The starting design was a nanobody with no reliably predicted position on its target, the fungal allergen Asp f 15. All structures and binding effects described here were computed, not measured.

Target sequence: MLSSLLTILTLSSSTLSMPLASPQAAASQTISVSYDERYDQGTSSLTTVSCSDGTNGLITQGYSNFESLPNFPLIGGAPTVEDWNSPNCGKCYQLHYQNGKVNKTINVLAVDSAVGSFNLGLQALNQLTGGNAQQLGRVDATYTEVEASECGI

Starting nanobody: QVQLQESGGGLVQAGGSLRLSCAASEHIFSNYNMGWFRQAPGKEREFVAAISRTGKYTYYADSVKGRFTISRDNAKRTQYLQMSSLKPEDTAVYYCAAFREGRFSGYTSGYDYWGQGTQVTVSS

Here is the predicted structure of the unmutated complex.
């Protein structure tokens, strides 16, 4: 007596459900990064940048020139500093660059405004790009805010 | 050529309000932060308020915090000082002024352009 068990294979339709968007804090953002050698000049006064005086300025916090900043020469203009006395003055940003063999991370102190980009000293962009700042001129990187102590403030 | 021009000064009773205006050239409003100073008879010119080039950030002398509001309208190339809860000690000539990015807001030496001044008199 052979009992034939008829196994009915039901093909389950896989419905493609779009995942619900979950609230997840973005850890980093993509931004353009350029250079300006004026940020390499350690004797330059903080009176020459947006983060000068006012409640949020770096002179108000007791600094005087670029080399007096603990993070010099890793300083520059940040896109988050829109103008003079921005509450984002003196914030520390971690930049990450990857392109081929180059995979670098640096921390930069925001001392100045920069429209839609970071604008760093040549030394800082060379550290970020593995010595290729002048050849590249401008790169894309990701950034996130980190604790001010990561820039020595 | 007039670079900054104040208006709106006058006589007002204590507790009253007054709005000062400062019209400026396009070059100033494109490139400068703005401020107000005042000078009472026999006193030095003192800082009142400043506003950043974009209008997003402000700074006030302690004596006017909560009573005065600085603002700017870049399309009209005009900054404003709204003064409320006025006191006799607010009586002064009020000066509009402009300072560049990367200069000091609280000191007269940080300012490149000055208006002629407008008188505000607060009667008791």
């Amino acid at each position: 007596m052979l009992s034939s068990l008829l196994t009915i294979l039901t093909l389950s339709s896989s419905t493609l459900s779009m995942p619900l968007a979950s609230p997840q804090a973005a850890a980093s953002q993509t931004i353009s990064v350029s250079y300006d050698e004026r940020y390499d000049q350690g004797t330059s006064s903080l009176t020459t940048v947006s983060c000068s005086d006012g409640t949020n300025g770096l002179i108000t916090q007791g600094y005087s020139n670029f080399e007096s900043l603990p993070n010099f020469p890793l300083i520059g203009g940040a896109p988050t500093v829109e103008d003079w006395n921005s509450p984002n003055c003196g914030k520390c940003y971690q930049l990450h660059y990857q392109n081929g063999k180059v995979n670098k991370t640096i921390n930069v102190l925001a001392v100045d405004s920069a429209v839609g980009s970071f604008n760093l000293g040549l030394q800082a962009l060379n550290q970020l790009t593995g010595g290729n700042a002048q050849q590249l001129g401008r790169v894309d990187a990701t950034y996130t805010e980190v604790e001010a102590s990561e820039c020595g403030i | 050529q007039v670079q900054l021009q104040e208006s709106g000064g006058g006589l007002v009773q204590a507790g009253g309000s007054l709005r000062l205006s400062c019209a400026a050239s396009e070059h100033i409003f494109s490139n400068y932060n703005m401020g107000w100073f005042r000078q009472a008879p026999g006193k030095e010119r003192e800082f009142v308020a400043a506003i950043s080039r974009t209008g997003k950030y402000t700074y006030y002398a302690d004596s006017v915090k909560g009573r005065f509001t600085i603002s700017r309208d870049n399309a009209k190339r005009t900054q404003y000082l709204q003064m409320s809860s006025l006191k006799p000690e607010d009586t002064a000539v009020y000066y509009c002024a402009a300072f560049r990015e990367g200069r000091f807001s609280g000191y007269t030496s940080g300012y490149d352009y000055w208006g002629q001044g407008t008188q505000v008199t607060v009667s008791s």

Residues are numbered sequentially along each chain, not by an antibody convention. Every swap was made in the binder, whose variable loops are CDR1, CDR2 and CDR3.

## Round 1: positions 58, 101 and 106

Thr58 to Asp in CDR2 was combined with Glu101 to Asp and Gly106 to Ile in CDR3. The variant was predicted to gain greatly in affinity and became the current lead. Asp101 hydrogen-bonded to target Ser50 and the backbone of Trp84, while Asp58 and Ile106 made backbone hydrogen bonds to target Asn85 and Asp53, respectively. Bridging two target loops probably settled the binder, though no single swap could be credited.

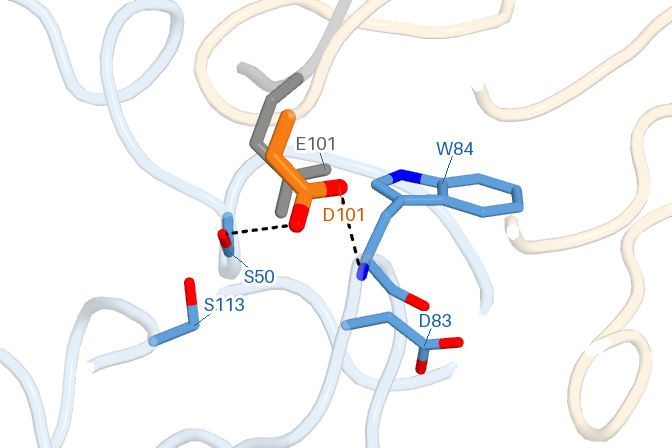
Glu101 to Asp, with the old side chain gray, the new one orange, and target Ser50, Asp83 and Trp84 blue. Only one of the repeated predictions is pictured each time, with dashes for its possible hydrogen bonds; the text counts only contacts that most of the models share.

## Round 2: positions 54, 59 and 99

The swaps were Thr54 to Asp, Tyr59 to Leu and Phe99 to Met. Thr54 had hydrogen-bonded to target Asp83, and both rings had rested against target Trp84. According to the model, the set likely diminished binding sharply. No dependable pose remained, perhaps because Asp54 repelled target Asp83 or because aromatic packing was lost.

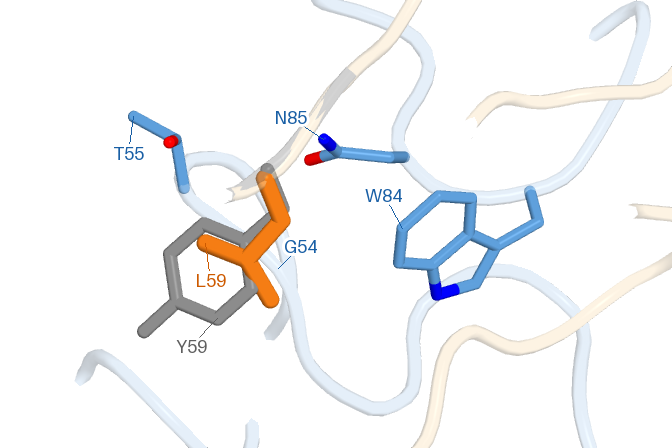
Tyr59 to Leu, laid onto the earlier pose beside target Gly54, Thr55 and Trp84.

## Round 3: positions 53, 102 and 104

Arg53 to Lys accompanied Gly102 to Ile and Phe104 to Pro. Arg53 had hydrogen-bonded to the backbone of target Glu82, Gly102 had grazed target residues 47 to 50, and Phe104 had leaned on target Thr47. Here the swaps lowered predicted binding steeply. The binder could no longer be placed, leaving the cause uncertain, although proline may have distorted CDR3.

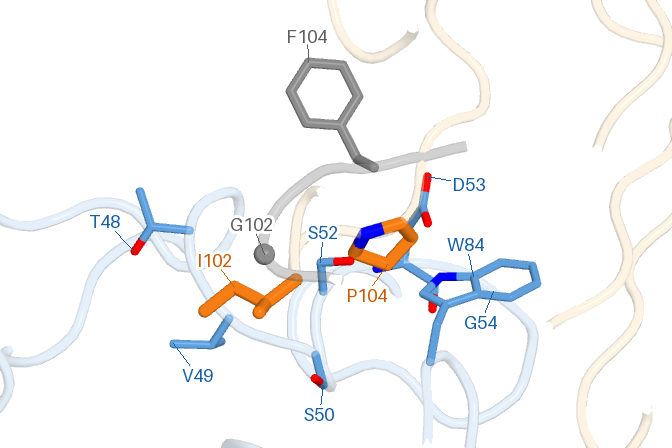
Gly102 to Ile and Phe104 to Pro, overlaid on the earlier pose near target Thr48, Val49 and Ser50.

## Round 4: positions 102 and 104

Gly102 to Gln and Phe104 to Tyr altered the same pair near target Thr47. This variant was expected to gain affinity and became the current lead. Gln102 lay against target Thr48 and Val49 and hydrogen-bonded to Asp112. Tyr104 kept the contact with target Thr47, though binder Arg103 lost its backbone bond there. The new contacts suggested that glutamine's reach helped, but the swaps were not separated.

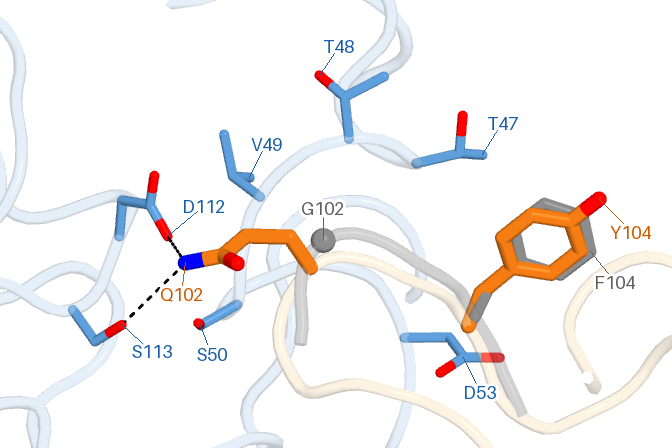
Gly102 to Gln and Phe104 to Tyr, with target Thr47, Thr48, Val49 and Asp112.

## Round 5: positions 52 and 101

Ser52 to Met and Asp101 to Tyr replaced two residues now touching target Asp83, the serine through a hydrogen bond. By the model's account, they likely weakened binding greatly. No convincing complex emerged, possibly because the larger side chains crowded this loop.

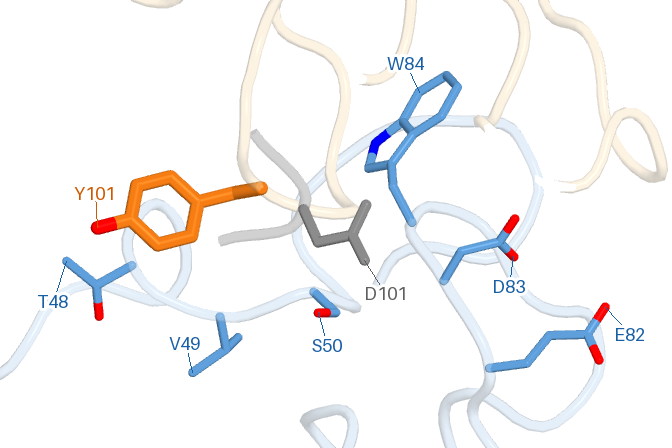
Asp101 to Tyr, laid onto the earlier pose near target Ser50, Asp83 and Trp84.

## Round 6: position 57

Tyr57 to Leu removed a side chain that had hydrogen-bonded to target Glu82 and lain across Asp83, Asn85, Ser86 and Pro87. Here the swap lowered modelled binding. Leucine kept only the last three contacts, and binder Ser52 and Thr54 each lost a hydrogen bond to target Asp83. These polar losses apparently outweighed a bond gained between binder Asp101 and the backbone of target Trp84.

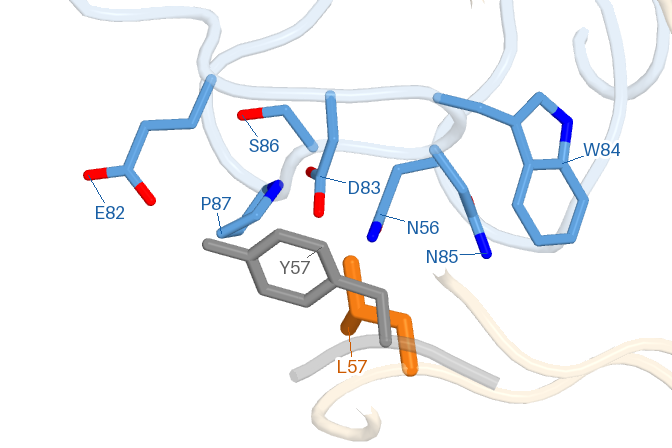
Tyr57 to Leu, with target Glu82, Asp83, Asn85 and Pro87.

## Round 7: positions 54, 59 and 101

Thr54 to Ser and Asp101 to Asn changed two partners of target Asp83, while Tyr59 to Gly removed the ring covering target Gly54, Thr55 and Trp84. The variant was predicted to lose much of its affinity. Ser54 and Asn101 preserved the Asp83 contacts in large part, and binder Arg53 gained a salt bridge there. However, Gly59 scarcely reached the target, binder Asn33 left Trp84, and binder Ser52 lost its hydrogen bond. Poorer packing around the tryptophan was a plausible cause.

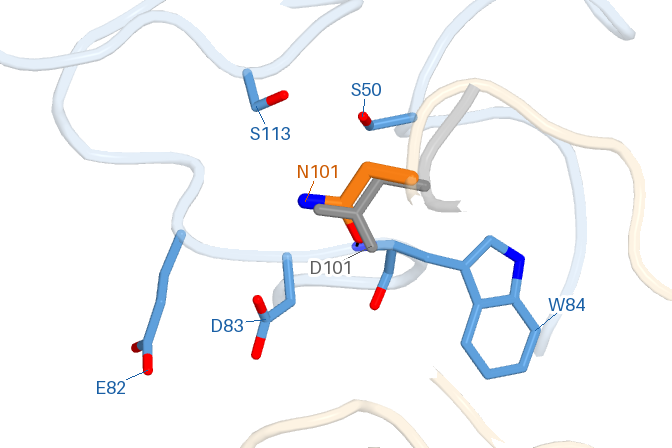
Asp101 to Asn, with target Ser50, Asp83 and Trp84.

## Round 8: positions 33 and 102

Asn33 to Phe, in CDR1, was paired with Gln102 to Arg. Asn33 had touched target Trp84, and Gln102 had hydrogen-bonded to target Asp112. The model suggested that the pair diminished binding severely. The pose became uncertain, so although arginine can pair with aspartate, added bulk at either site may have prevented a fit.

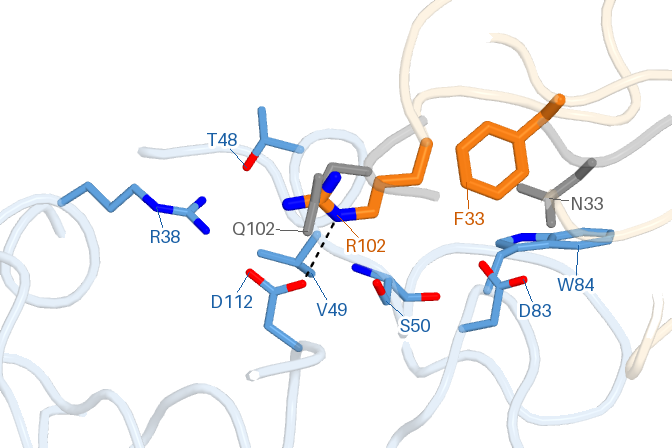
Gln102 to Arg and Asn33 to Phe, with target Arg38, Trp84 and Asp112.

## Round 9: positions 59 and 104

Tyr59 to Arg and Tyr104 to Arg replaced rings resting on target Trp84 and Thr47, respectively. Here computed binding fell steeply, and no reliable placement survived. Flexible, charged side chains were probably poor substitutes for flat rings at one or both sites.

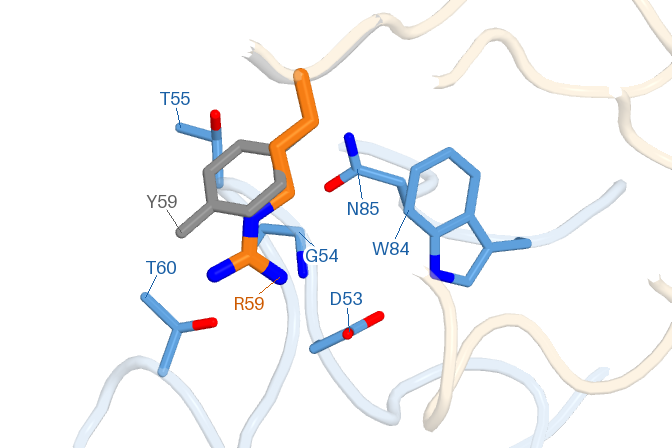
Tyr59 to Arg, overlaid on the earlier pose near target Gly54, Thr55 and Trp84.

## Round 10: position 102

Gln102 to Glu exchanged the amide that had bonded to target Asp112 for a similarly sized carboxylate. The variant was expected to lose affinity. Glu102 only brushed the site and lacked the hydrogen bond. The likely reason was that charged glutamate cannot donate such a bond and repels aspartate.

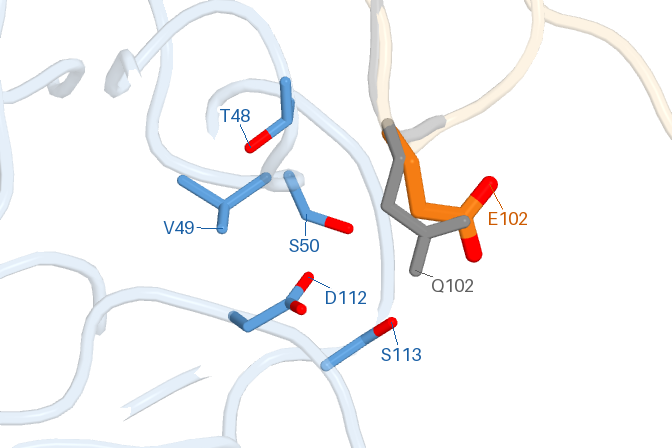
Gln102 to Glu, with target Thr48, Val49 and Asp112.

## Round 11: positions 33, 59 and 104

Asn33 to Ile and Tyr59 to Asn altered two neighbours of target Trp84, and Tyr104 to Thr altered the contact with target Thr47. Judging by the model, binding was likely much diminished. With no trustworthy pose to inspect, the loss of two rings was only a tentative explanation.

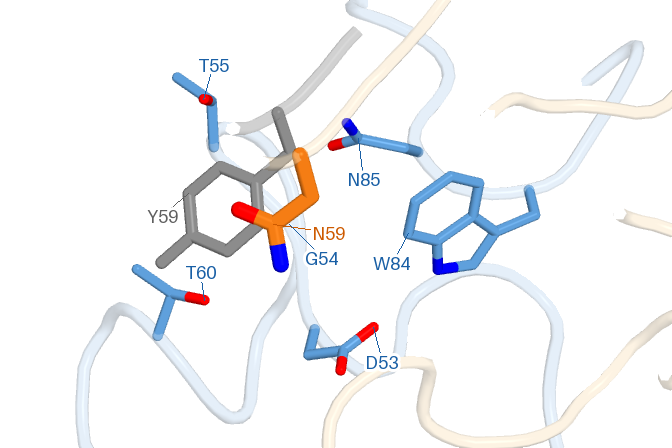
Tyr59 to Asn, with target Gly54, Thr55 and Trp84.

## Round 12: position 57

Tyr57 to Asp shortened the side chain lying along the target loop from Glu82 to Pro87. Here predicted binding held about steady, and the swap was not kept. Asp57 touched target Asn85 but sat near the like charge of Asp83, while binder Asp101 gained a hydrogen bond to the backbone of target Trp84. That bond may have offset the costs, and the ring appeared dispensable.

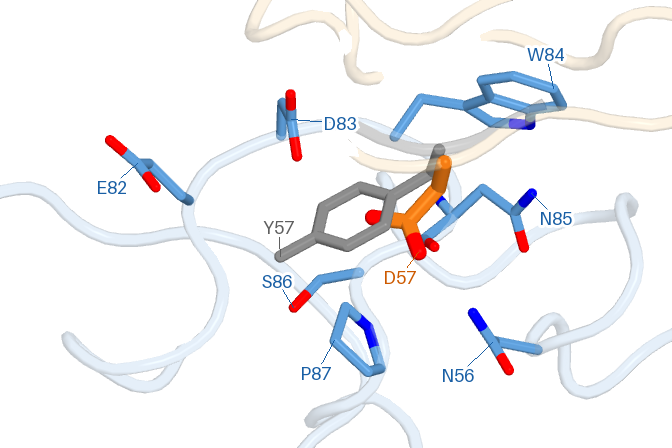
Tyr57 to Asp, with target Glu82, Asp83 and Asn85.

## Round 13: positions 57 and 59

Tyr57 to Lys and Tyr59 to His replaced the CDR2 tyrosines lying against target Asn85 and Trp84, respectively. The variant was predicted to suffer a large loss of affinity and had no well-defined pose. Any attraction between lysine and the acidic target loop was seemingly too small to compensate.

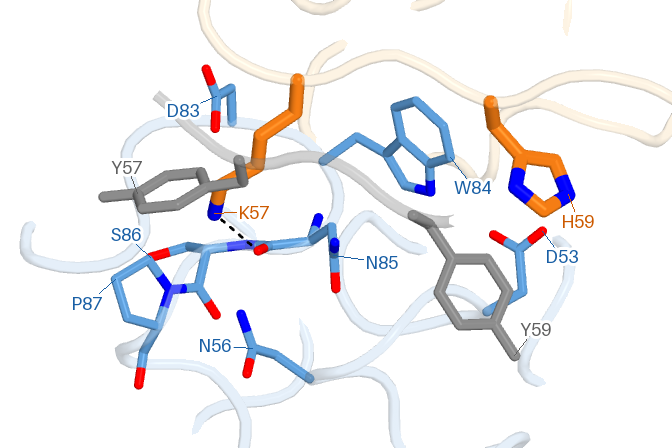
Tyr57 to Lys and Tyr59 to His, with target Asp83, Trp84 and Asn85.

## Round 14: aromatic swaps at 57 and 59

Tyr57 to Phe and Tyr59 to Trp kept rings at those same contacts but removed both hydroxyls. From the modelling, this likely reduced binding drastically, and the binder's position was unresolved. Aromatic character alone was apparently insufficient, and tryptophan may have been too large at 59.

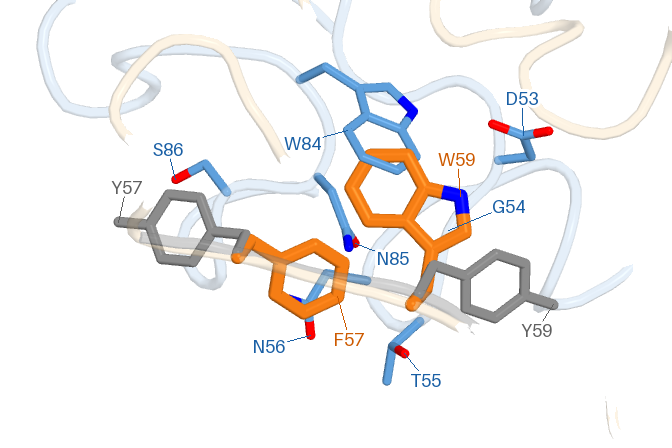
Tyr57 to Phe and Tyr59 to Trp, laid onto the earlier pose near target Thr55, Trp84 and Asn85.

## Round 15: position 52

Ser52 to Arg replaced a small hydrogen-bond partner of target Asp83. Here the single swap lowered predicted binding sharply and left no credible pose. Since arginine's charge should suit aspartate, the likelier problem was space, consistent with the earlier variant carrying methionine here.

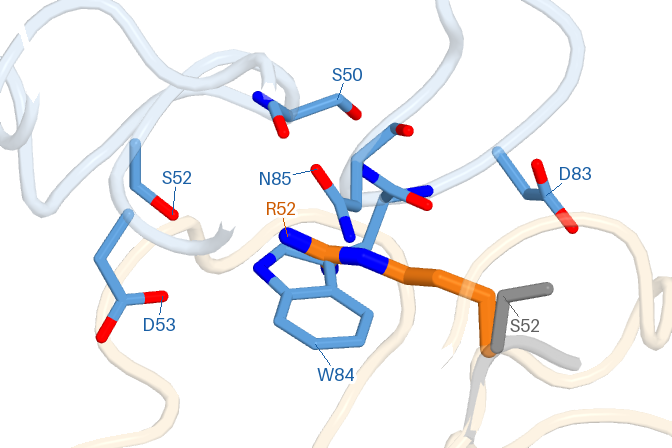
Binder Ser52 to Arg, overlaid on the earlier pose near target Asp83 and Trp84.

## Round 16: positions 51 and 105

Ile51 to Leu was combined with Ser105 to Ala. Ile51 had only skimmed target Trp84, whereas Ser105 had pressed against it and hydrogen-bonded to target Asp53 through both backbone and side chain. The variant was computed to gain affinity and became the current lead. Leu51 remained peripheral, Ala105 kept the backbone bond and the packing, and binder Ile106 settled against target Asp53. A methyl group may have suited the tryptophan better, though Leu51 could have acted indirectly.

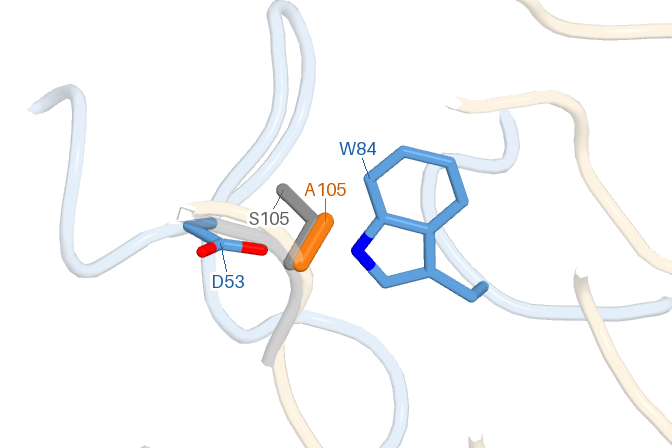
Ser105 to Ala, with target Asp53 and Trp84.

## Round 17: position 57

Tyr57 to Ser removed a ring that now touched target Asp83, Asn85, Ser86 and Pro87. According to the model, it likely enhanced binding, and it was kept. Ser57 hydrogen-bonded to the backbone of target Asn85. Binder Asp58 lost its bond to that residue, but binder Arg53 gained packing and a backbone bond with target Asp83. A small polar side chain probably let CDR2 sit more closely.

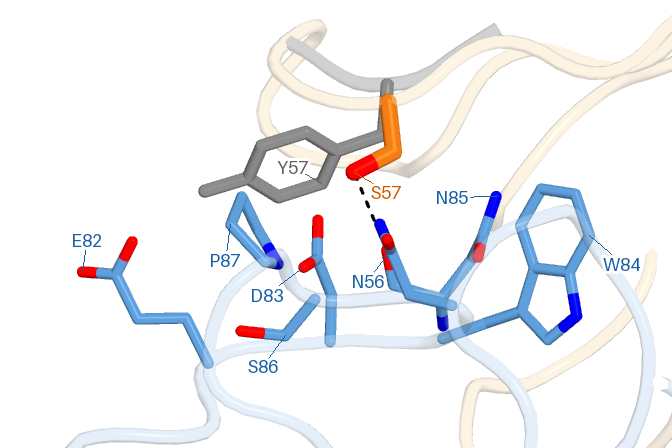
Tyr57 to Ser, with target Asp83, Asn85 and Pro87.

## What the target favored

The best design overall came from round 17 and was predicted to bind far better than the start, with a well-defined interface. It carried Leu51, Ser57, Asp58, Asp101, Gln102, Tyr104, Ala105 and Ile106.

Its sequence: QVQLQESGGGLVQAGGSLRLSCAASEHIFSNYNMGWFRQAPGKEREFVAALSRTGKSDYYADSVKGRFTISRDNAKRTQYLQMSSLKPEDTAVYYCAAFRDQRYAIYTSGYDYWGQGTQVTVSS

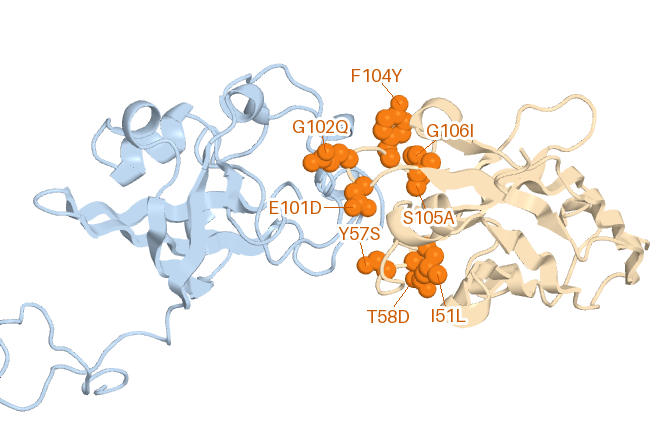
The final complex, with the target pale blue, the binder pale orange and the changed side chains as orange spheres.

The predictions favored a binder that surrounded target Trp84, here with Asn33, Ala50, Ser52, Tyr59, Phe99 and Ala105. The adjacent acidic residues suited polar partners: binder Ser52, Thr54 and the Arg53 backbone bonded to target Asp83, and Lys56 formed a salt bridge with target Glu82. At binder position 57, small, neutral serine did best, aspartate matched tyrosine, and leucine did worse.

In CDR3, the favored arrangement used backbone hydrogen bonds to target Ser50, Ser52 and Asp53, an aromatic ring at 104 against target Thr47, and a neutral donor at 102 reaching target Asp112. The predictions argued against bulk at binder position 52 and negative charge at 102. They also favored keeping Tyr59, since every variant lacking it fared far worse, although it was never changed alone.